Engineer: What surface does this minibinder cover?

Analyst: A patch on bacterial small ribosomal subunit protein uS8, running from the end of a helix across neighboring strands and loops. Charged side chains surround a few exposed nonpolar ones.

Engineer: The target sequence is: MSLQDPIADMLTRIRNGGRAEMSQVMIRSSKSCQGVAEVLKDEGYIEDYDVIDDGKQGLIRIKLRYTLAGDPVITELQRVSKPGCRIYRGADELPEVLGGLGVSIISTSKGIMSDKNCRKDNVGGEVICTVS

The 87-residue starting binder is: DDEPRPGETPEEREFRREIKRRLRPMHADQGKEFVERAESLEVRLAAAKGAGDEERAKRVERKAEINRELYRDFLEMAREAWDRASQ

Structure prediction before any mutation:
């Protein structure tokens, strides 16, 4: 069911986990989900993640991040590209979230990267999701 | 439970053992978090209802529902990984 779009499933679990004030959430692993987690970690949206490799699917454990006030650091997560409607953008066309205060996560030939790194490297790709 | 399988190499056996070794504490940790969260939310729900704060009560009920859904999903994922390591 949710395996038809593993990234959408991941984003839903992260969003729901934050709403329920969970310390961590578990995600079915994939290379794409691992790449998204890495960008979220690098951009400070999650505390950390680790991968439990079981030889097949695997699991990702996401440690959610909260402000000192107790609110989730991630306030918005939006799936952009979907299996039935892929969205591609060149380096100069990448969505800018909240005037640069948020990020877009892009699947490129160099791997999964933030829009900021995409512009630095002058690469475009598939717009996976936006985060703020 | 960790018995060798026919034709299994030592490397394959150790890989399965490692998966189980990681899953056991994770399963216990998630169970503790679920119970603690559920108990905390019950207290918060009672407080919201006692104060007549219907909006807060609805938000707390939603959090409890999410807690149950995420725990159920985790148990399914963990069982699948455990079954793979046991097959």
């Amino acid at each position: 069911m949710s395996l038809q779009d593993p990234i959408a499933d991941m984003l839903t679990r992260i969003r729901n986990g934050g709403r329920a004030e969970m310390s961590q959430v578990m995600i079915r692993s994939s290379k794409s989900c691992q790449g998204v987690a890495e960008v979220l970690k690098d951009e400070g949206y999650i505390e950390d993640y680790d991968v439990i490799d079981d030889g097949k699917q695997g699991l990702i454990r996401i440690k959610l991040r909260y402000t000192l006030a107790g609110d989730p650091v991630i306030t918005e997560l939006q799936r952009v590209s979907k299996p039935g409607c892929r969205i591609y953008r060149g380096a100069d066309e990448l969505p800018e979230v909240l005037g640069g205060l948020g990020v877009s996560i892009i699947s490129t030939s160099k791997g999964i990267m933030s829009d900021k790194n995409c512009r630095k490297d002058n690469v475009g790709g598939e717009v996976i999701c936006t985060v703020s | 439970d960790d018995e060798p399988r026919p034709g299994e190499t030592p490397e394959e056996r150790e890989f399965r053992r490692e998966i189980k070794r990681r899953l056991r504490p994770m399963h216990a940790d998630q169970g503790k978090e679920f119970v603690e969260r559920a108990e905390s939310l019950e207290v918060r729900l009672a407080a919201a209802k006692g104060a007549g704060d219907e909006e807060r009560a609805k938000r707390v009920e939603r959090k409890a529902e999410i807690n149950r859904e995420l725990y159920r999903d985790f148990l399914e994922m963990a069982r699948e990984a455990w079954d793979r390591a046991s097959q």

How do they meet?

Analyst: Two binder helices lie across the patch, the first mainly along the strands and loops, the second also reaching the target's helix. All structures and outcomes here are computed predictions, with no measurements behind them.

Engineer: If the binder carries glutamate in place of Asp29 and arginine in place of Glu80, does binding get stronger?

Analyst: No, it is predicted to weaken. Asp29 originally hydrogen-bonds to target Gln24, and Glu80 forms a salt bridge with target Arg28. The variant cannot be placed reliably. Repulsion between the new arginine and target Arg28 is plausible, but neither mutation is isolated.

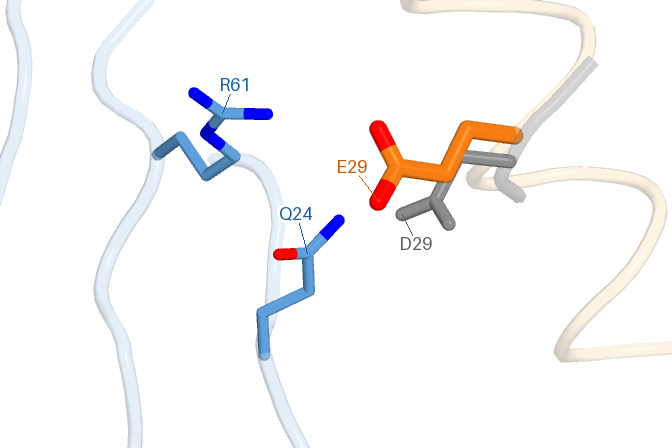
Glutamate in place of Asp29 near target Gln24 and Arg61, with the old side chain gray, the new one orange and target residues blue. Here and below, any dashes link polar atoms that lie close in one sampled model; the discussion ignores those that don't recur across predictions.

Engineer: Would arginine in place of Leu23 be preferred over the starting design?

Analyst: No, the starting design is predicted to bind far better. Leu23 only grazes target Leu59, yet the variant has no dependable binding position. A long, charged side chain may disrupt nonpolar packing beside the interface.

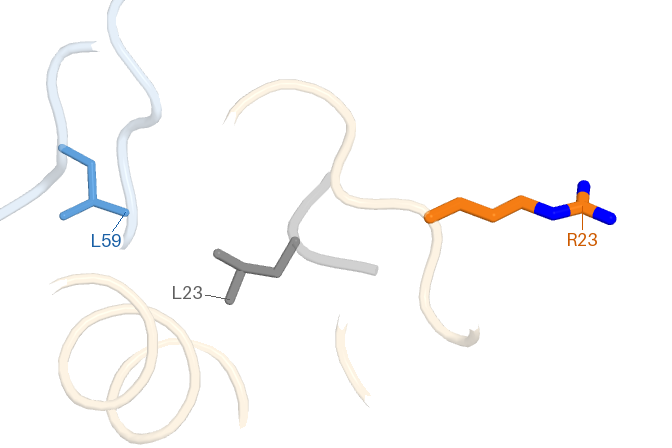
Arginine in place of Leu23, overlaid on the earlier design's pose near target Leu59.

Engineer: Is glutamate in place of Met26, with methionine in place of Arg37, a gain or a loss?

Analyst: A large predicted loss, with the docking left uncertain. Binder Met26 normally rests against target Met26 and Ile52, a greasy surface ill suited to a carboxylate. Arg37 makes a salt bridge and a backbone hydrogen bond with target Glu21, which methionine cannot reproduce. Either mutation could be responsible.

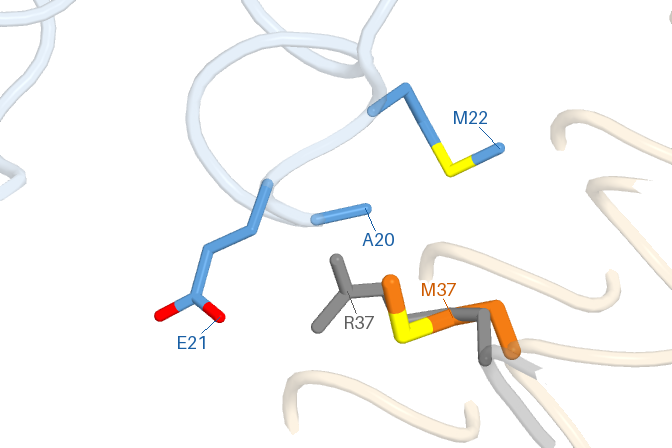
Methionine in place of Arg37, with target Ala20, Glu21 and Met22.

Engineer: With serine in place of Arg22, does the binder attach better?

Analyst: No, it is expected to attach far less well, and no convincing complex emerges. Arg22 pairs with target Asp50, hydrogen-bonds to the backbone of target Val51 and lies against target Ile52. Serine is uncharged and probably too short to reach that strand.

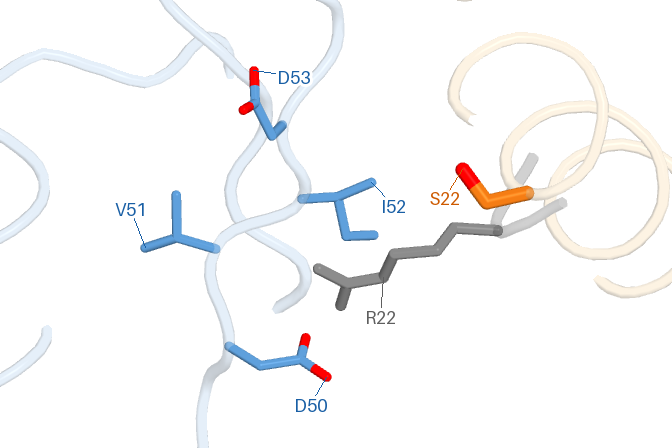
Serine in place of Arg22, with target Asp50, Val51 and Ile52.

Engineer: Could histidine in place of Glu33 weaken the interaction?

Analyst: Yes, the predicted weakening is large. Glu33 touches target Met22 and hydrogen-bonds to both the backbone and side chain of target Ser23. The variant's placement is unresolved, but a ring probably cannot mimic the carboxylate's arrangement of hydrogen-bond acceptors.

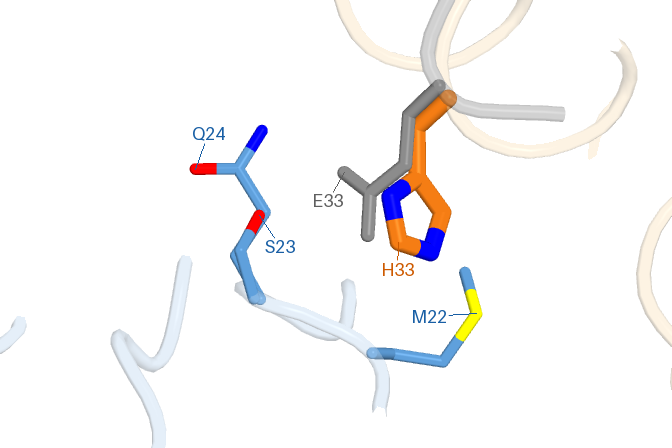
Histidine in place of Glu33, overlaid on the earlier design's pose near target Met22, Ser23 and Gln24.

Engineer: With glutamate in place of Asp29 and phenylalanine in place of Gln30, does binding get stronger?

Analyst: Yes, predicted binding strengthens, making this the best design so far. The longer Glu29 keeps the hydrogen bond to target Gln24 and reaches target Arg61 for a salt bridge. Phe30 gives up glutamine's hydrogen bond to target Gln24 but spreads its ring across target Gln24, Val25 and Met26. Both may help, and both carry forward.

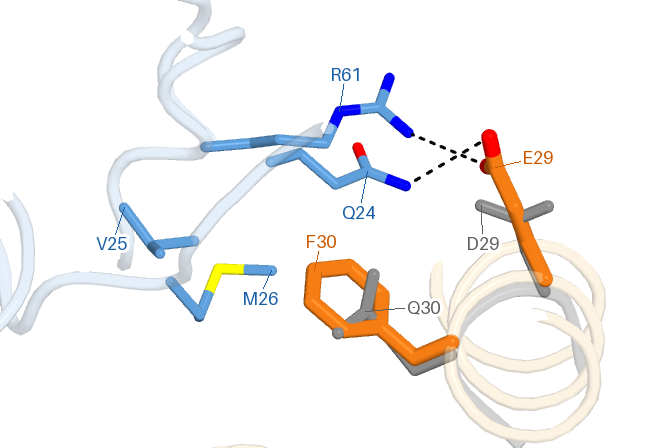
Phenylalanine in place of Gln30 and glutamate in place of Asp29, with target Gln24, Val25, Met26 and Arg61.

Engineer: Would a variant with leucine in place of Phe15, asparagine in place of Glu33 and isoleucine in place of Lys63 be preferred over that design?

Analyst: No, its modelled binding is far worse. Leu15 trades target Asp54 and Gly55 for Asp53. Asn33 holds the side chain of target Ser23 but releases its backbone. Ile63 touches target Ala20, losing lysine's salt bridge to target Glu21 and backbone hydrogen bond to target Arg19. These polar losses may add up.

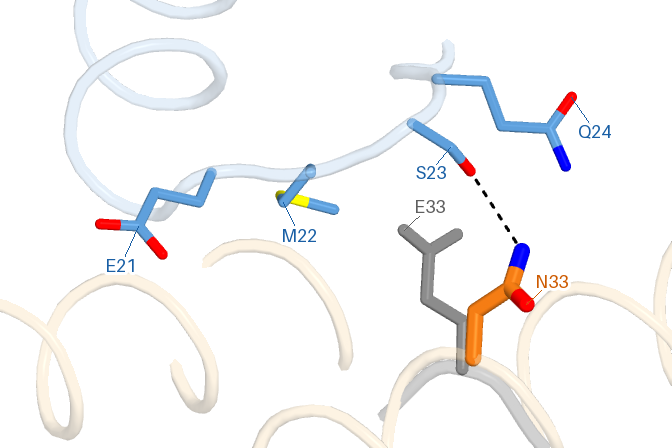
Asparagine in place of Glu33, with target Met22, Ser23 and Gln24.

Engineer: Is isoleucine in place of Glu29, with lysine in place of Arg37, a gain or a loss?

Analyst: A large loss, as computed. Lys37 preserves arginine's interactions with target Glu21, whereas Ile29 forfeits the hydrogen bond to target Gln24 and the salt bridge to target Arg61. That points toward position 29 without clearing the lysine.

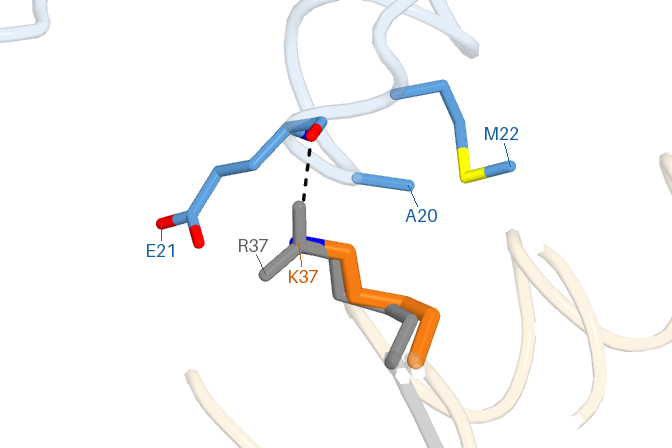
Lysine in place of Arg37, with target Ala20, Glu21 and Met22.

Engineer: With asparagine in place of Ser40 and leucine in place of Ala78, does the binder attach better?

Analyst: Yes, it is predicted to, and both mutations stay. Neither position steadily contacts the target before or after, so direct contacts don't explain it. Elsewhere, Phe30 gains contact with target Arg61, and Phe34 and Arg37 with target Met22, while Arg22 leaves target Ile52. The helices may settle differently.

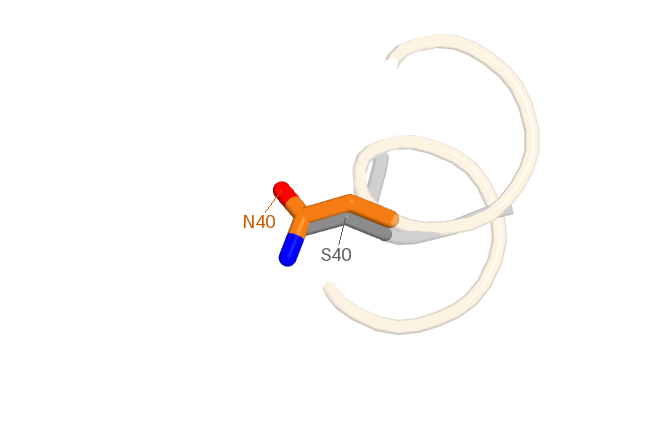
Asparagine in place of Ser40, with no target residue near enough to draw.

Engineer: Could histidine in place of Phe74 and isoleucine in place of Glu76 weaken the interaction?

Analyst: Yes, the prediction is weaker binding. His74 stays against target Met26, adds a hydrogen bond to its backbone and touches target Val25. However, Ile76 loses glutamate's salt bridge to target Arg28, and binder Phe30 and Phe34 lose packing. The new hydrogen bond apparently cannot compensate.

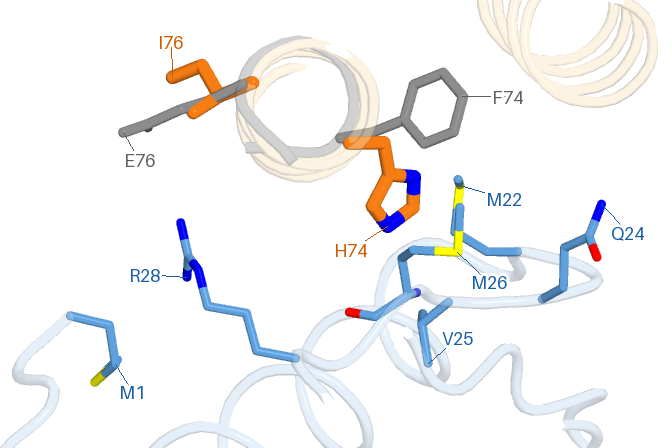
Histidine in place of Phe74 and isoleucine in place of Glu76, with target Val25, Met26 and Arg28.

Engineer: If the binder carries methionine in place of Phe15, does binding get stronger?

Analyst: No, predicted binding stays about the same, so Phe15 remains. Its ring rests on target Gly55, which methionine only brushes, and Arg84 loses packing against target Asp54 in the variant. Those contacts seem to matter little here.

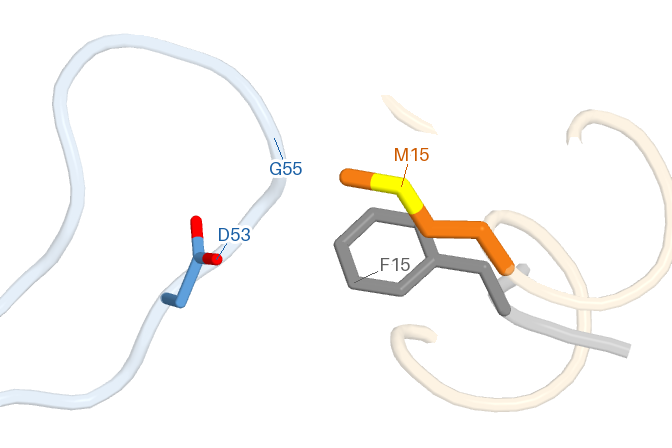
Methionine in place of Phe15, with target Asp53 and Gly55.

Engineer: Would isoleucine in place of Leu23, with glutamine in place of Asp73, be preferred?

Analyst: No, the best design so far is expected to bind better. Position 23 loses a faint contact with target Ile52. Gln73 still touches target Arg13 but lacks the charge for aspartate's salt bridge. That seems the likelier cost, though isoleucine could also disturb the helix.

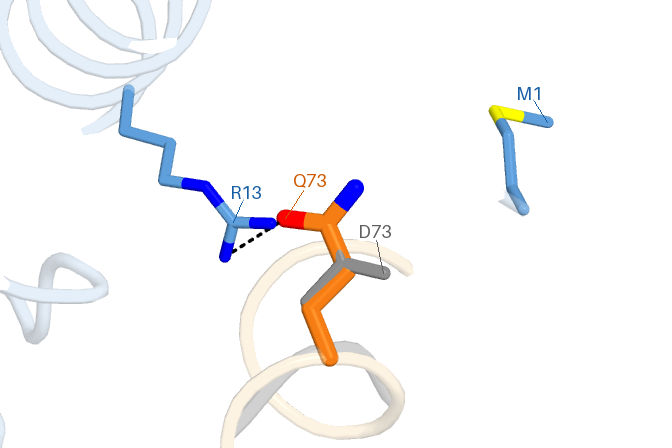
Glutamine in place of Asp73, with target Met1 and Arg13.

Engineer: Is valine in place of Ile19 a gain or a loss?

Analyst: A predicted gain, and it carries forward. Valine keeps isoleucine's contact with target Asp54. Meanwhile, Phe15 gains contact with target Asp53 and Asp54, and Arg22 hydrogen-bonds to the backbone of target Val51. The smaller side chain may let the helix sit closer.

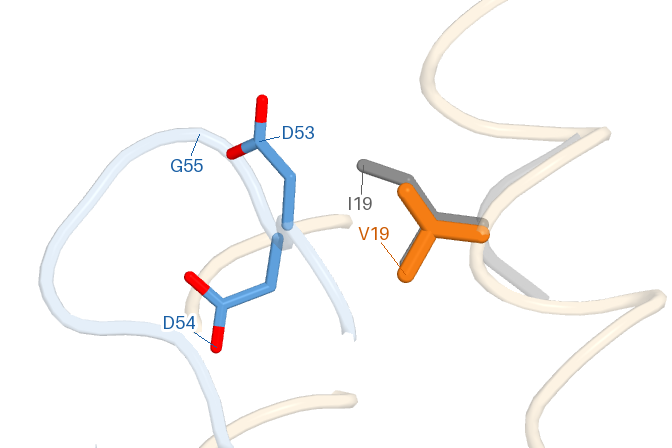
Valine in place of Ile19, with target Asp53, Asp54 and Gly55.

Engineer: With glycine in place of Glu29 and leucine in place of both Glu33 and Glu80, does the binder attach better?

Analyst: No, computed attachment is far poorer, with no trustworthy arrangement of the complex. The mutations remove carboxylates that engage target Gln24, Arg61, Ser23 and Arg28, and glycine may also loosen the helix. Their individual costs cannot be separated.

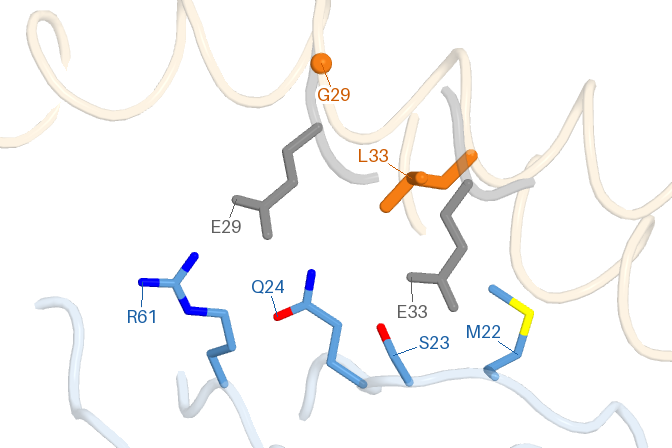
Leucine in place of Glu33 and glycine in place of Glu29, overlaid on the earlier design's pose near target Ser23, Gln24 and Arg61.

Engineer: Could aspartate in place of Phe15 and lysine in place of Glu29 weaken the interaction?

Analyst: Yes, greatly, according to the prediction. Asp15 loses the ring's contacts with target Asp53, Asp54 and Gly55, an acidic loop that may repel it. Lys29 loses the hydrogen bond to target Gln24 and puts positive charge beside target Arg61, replacing a salt bridge with likely repulsion.

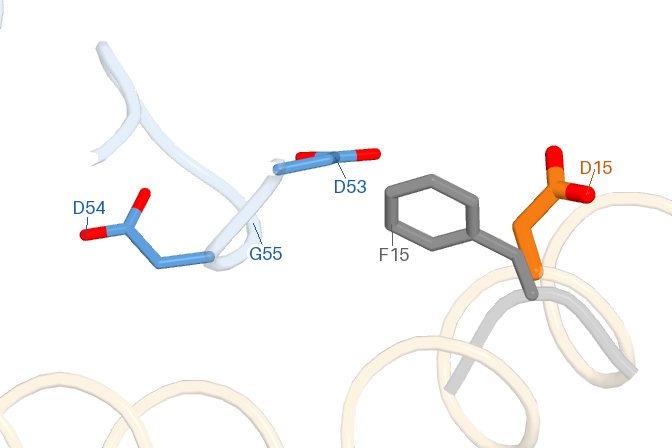
Aspartate in place of Phe15, with target Asp53, Asp54 and Gly55.

Engineer: With glutamine in place of Arg22, aspartate in place of Glu33 and leucine in place of Ala81, does binding get stronger?

Analyst: No, modelled binding weakens. Gln22 loses the salt bridge to target Asp50 and the backbone hydrogen bond to target Val51. The shorter Asp33 bonds to target Ser23 and Gln24 but misses that serine's backbone and target Met22. Leu81 touches target Asp54 and Leu59 as alanine does, so the other mutations seem likelier causes.

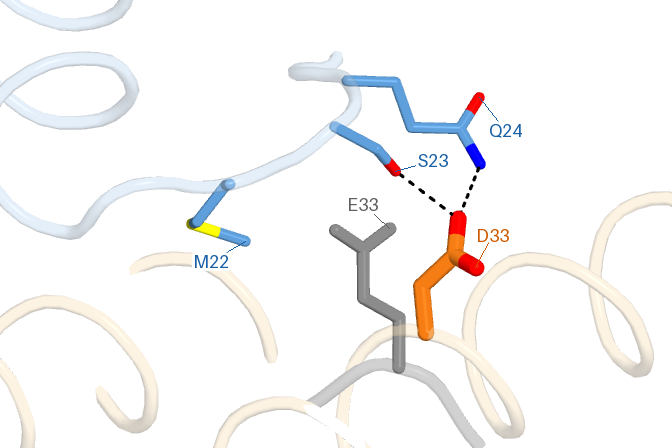
Aspartate in place of Glu33, with target Met22, Ser23 and Gln24.

Engineer: Would phenylalanine in place of Leu41, glutamate in place of Arg56 and valine in place of Ala85 be preferred?

Analyst: Yes, this variant is predicted to bind better, and all three are kept. Phe41 reaches target Ala20 and Glu21, where leucine makes no lasting contact. Val85 rests against target Asp54, which alanine only skims. Position 56 has no consistent target contact either way. Extra packing at the edges may explain the gain, though no mutation is isolated.

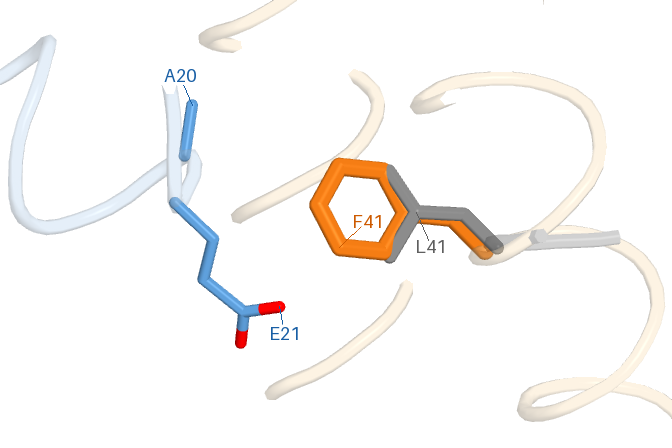
Phenylalanine in place of Leu41, with target Ala20 and Glu21.

Engineer: Which design is best overall?

Analyst: That one, with a confidently modelled interface and far better predicted binding than the start. It carries Val19, Glu29, Phe30, Asn40, Phe41, Glu56, Leu78 and Val85.

Its sequence is: DDEPRPGETPEEREFRREVKRRLRPMHAEFGKEFVERAENFEVRLAAAKGAGDEEEAKRVERKAEINRELYRDFLEMLREAWDRVSQ

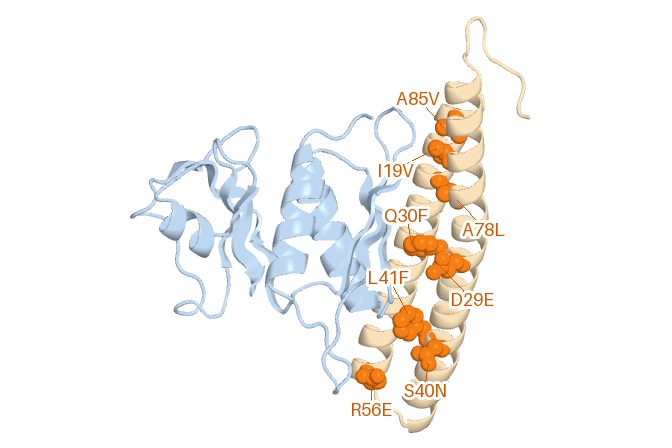
The whole final complex, with the target pale blue, the binder pale orange and side chains that differ from the start as orange spheres.

Engineer: What does this target want from a binder?

Analyst: The predictions favor charged side chains with matching sign and enough reach. Single mutations support Arg22, facing target Asp50 and Val51, and Glu33, holding target Ser23. Combined mutations suggest keeping Glu29 opposite target Gln24 and Arg61, Asp73 opposite target Arg13, Glu76 and Glu80 around target Arg28, and Arg37 and Lys63 around target Glu21.

Between those pairs, they favor nonpolar coverage: binder Met26, Phe30, Phe74 and Met77 over the target's strands. At the edges, compact Val19 helps on its own, Phe41 and Val85 belong to a favorable combination, and position 15 accepts phenylalanine or methionine. Asn40 and Leu78 together suggest that positions off the interface matter too.

The predictions argue against arginine at position 23, against putting like charges face to face, and against shortening or neutralizing the side chains that anchor the target's charges and exposed backbone.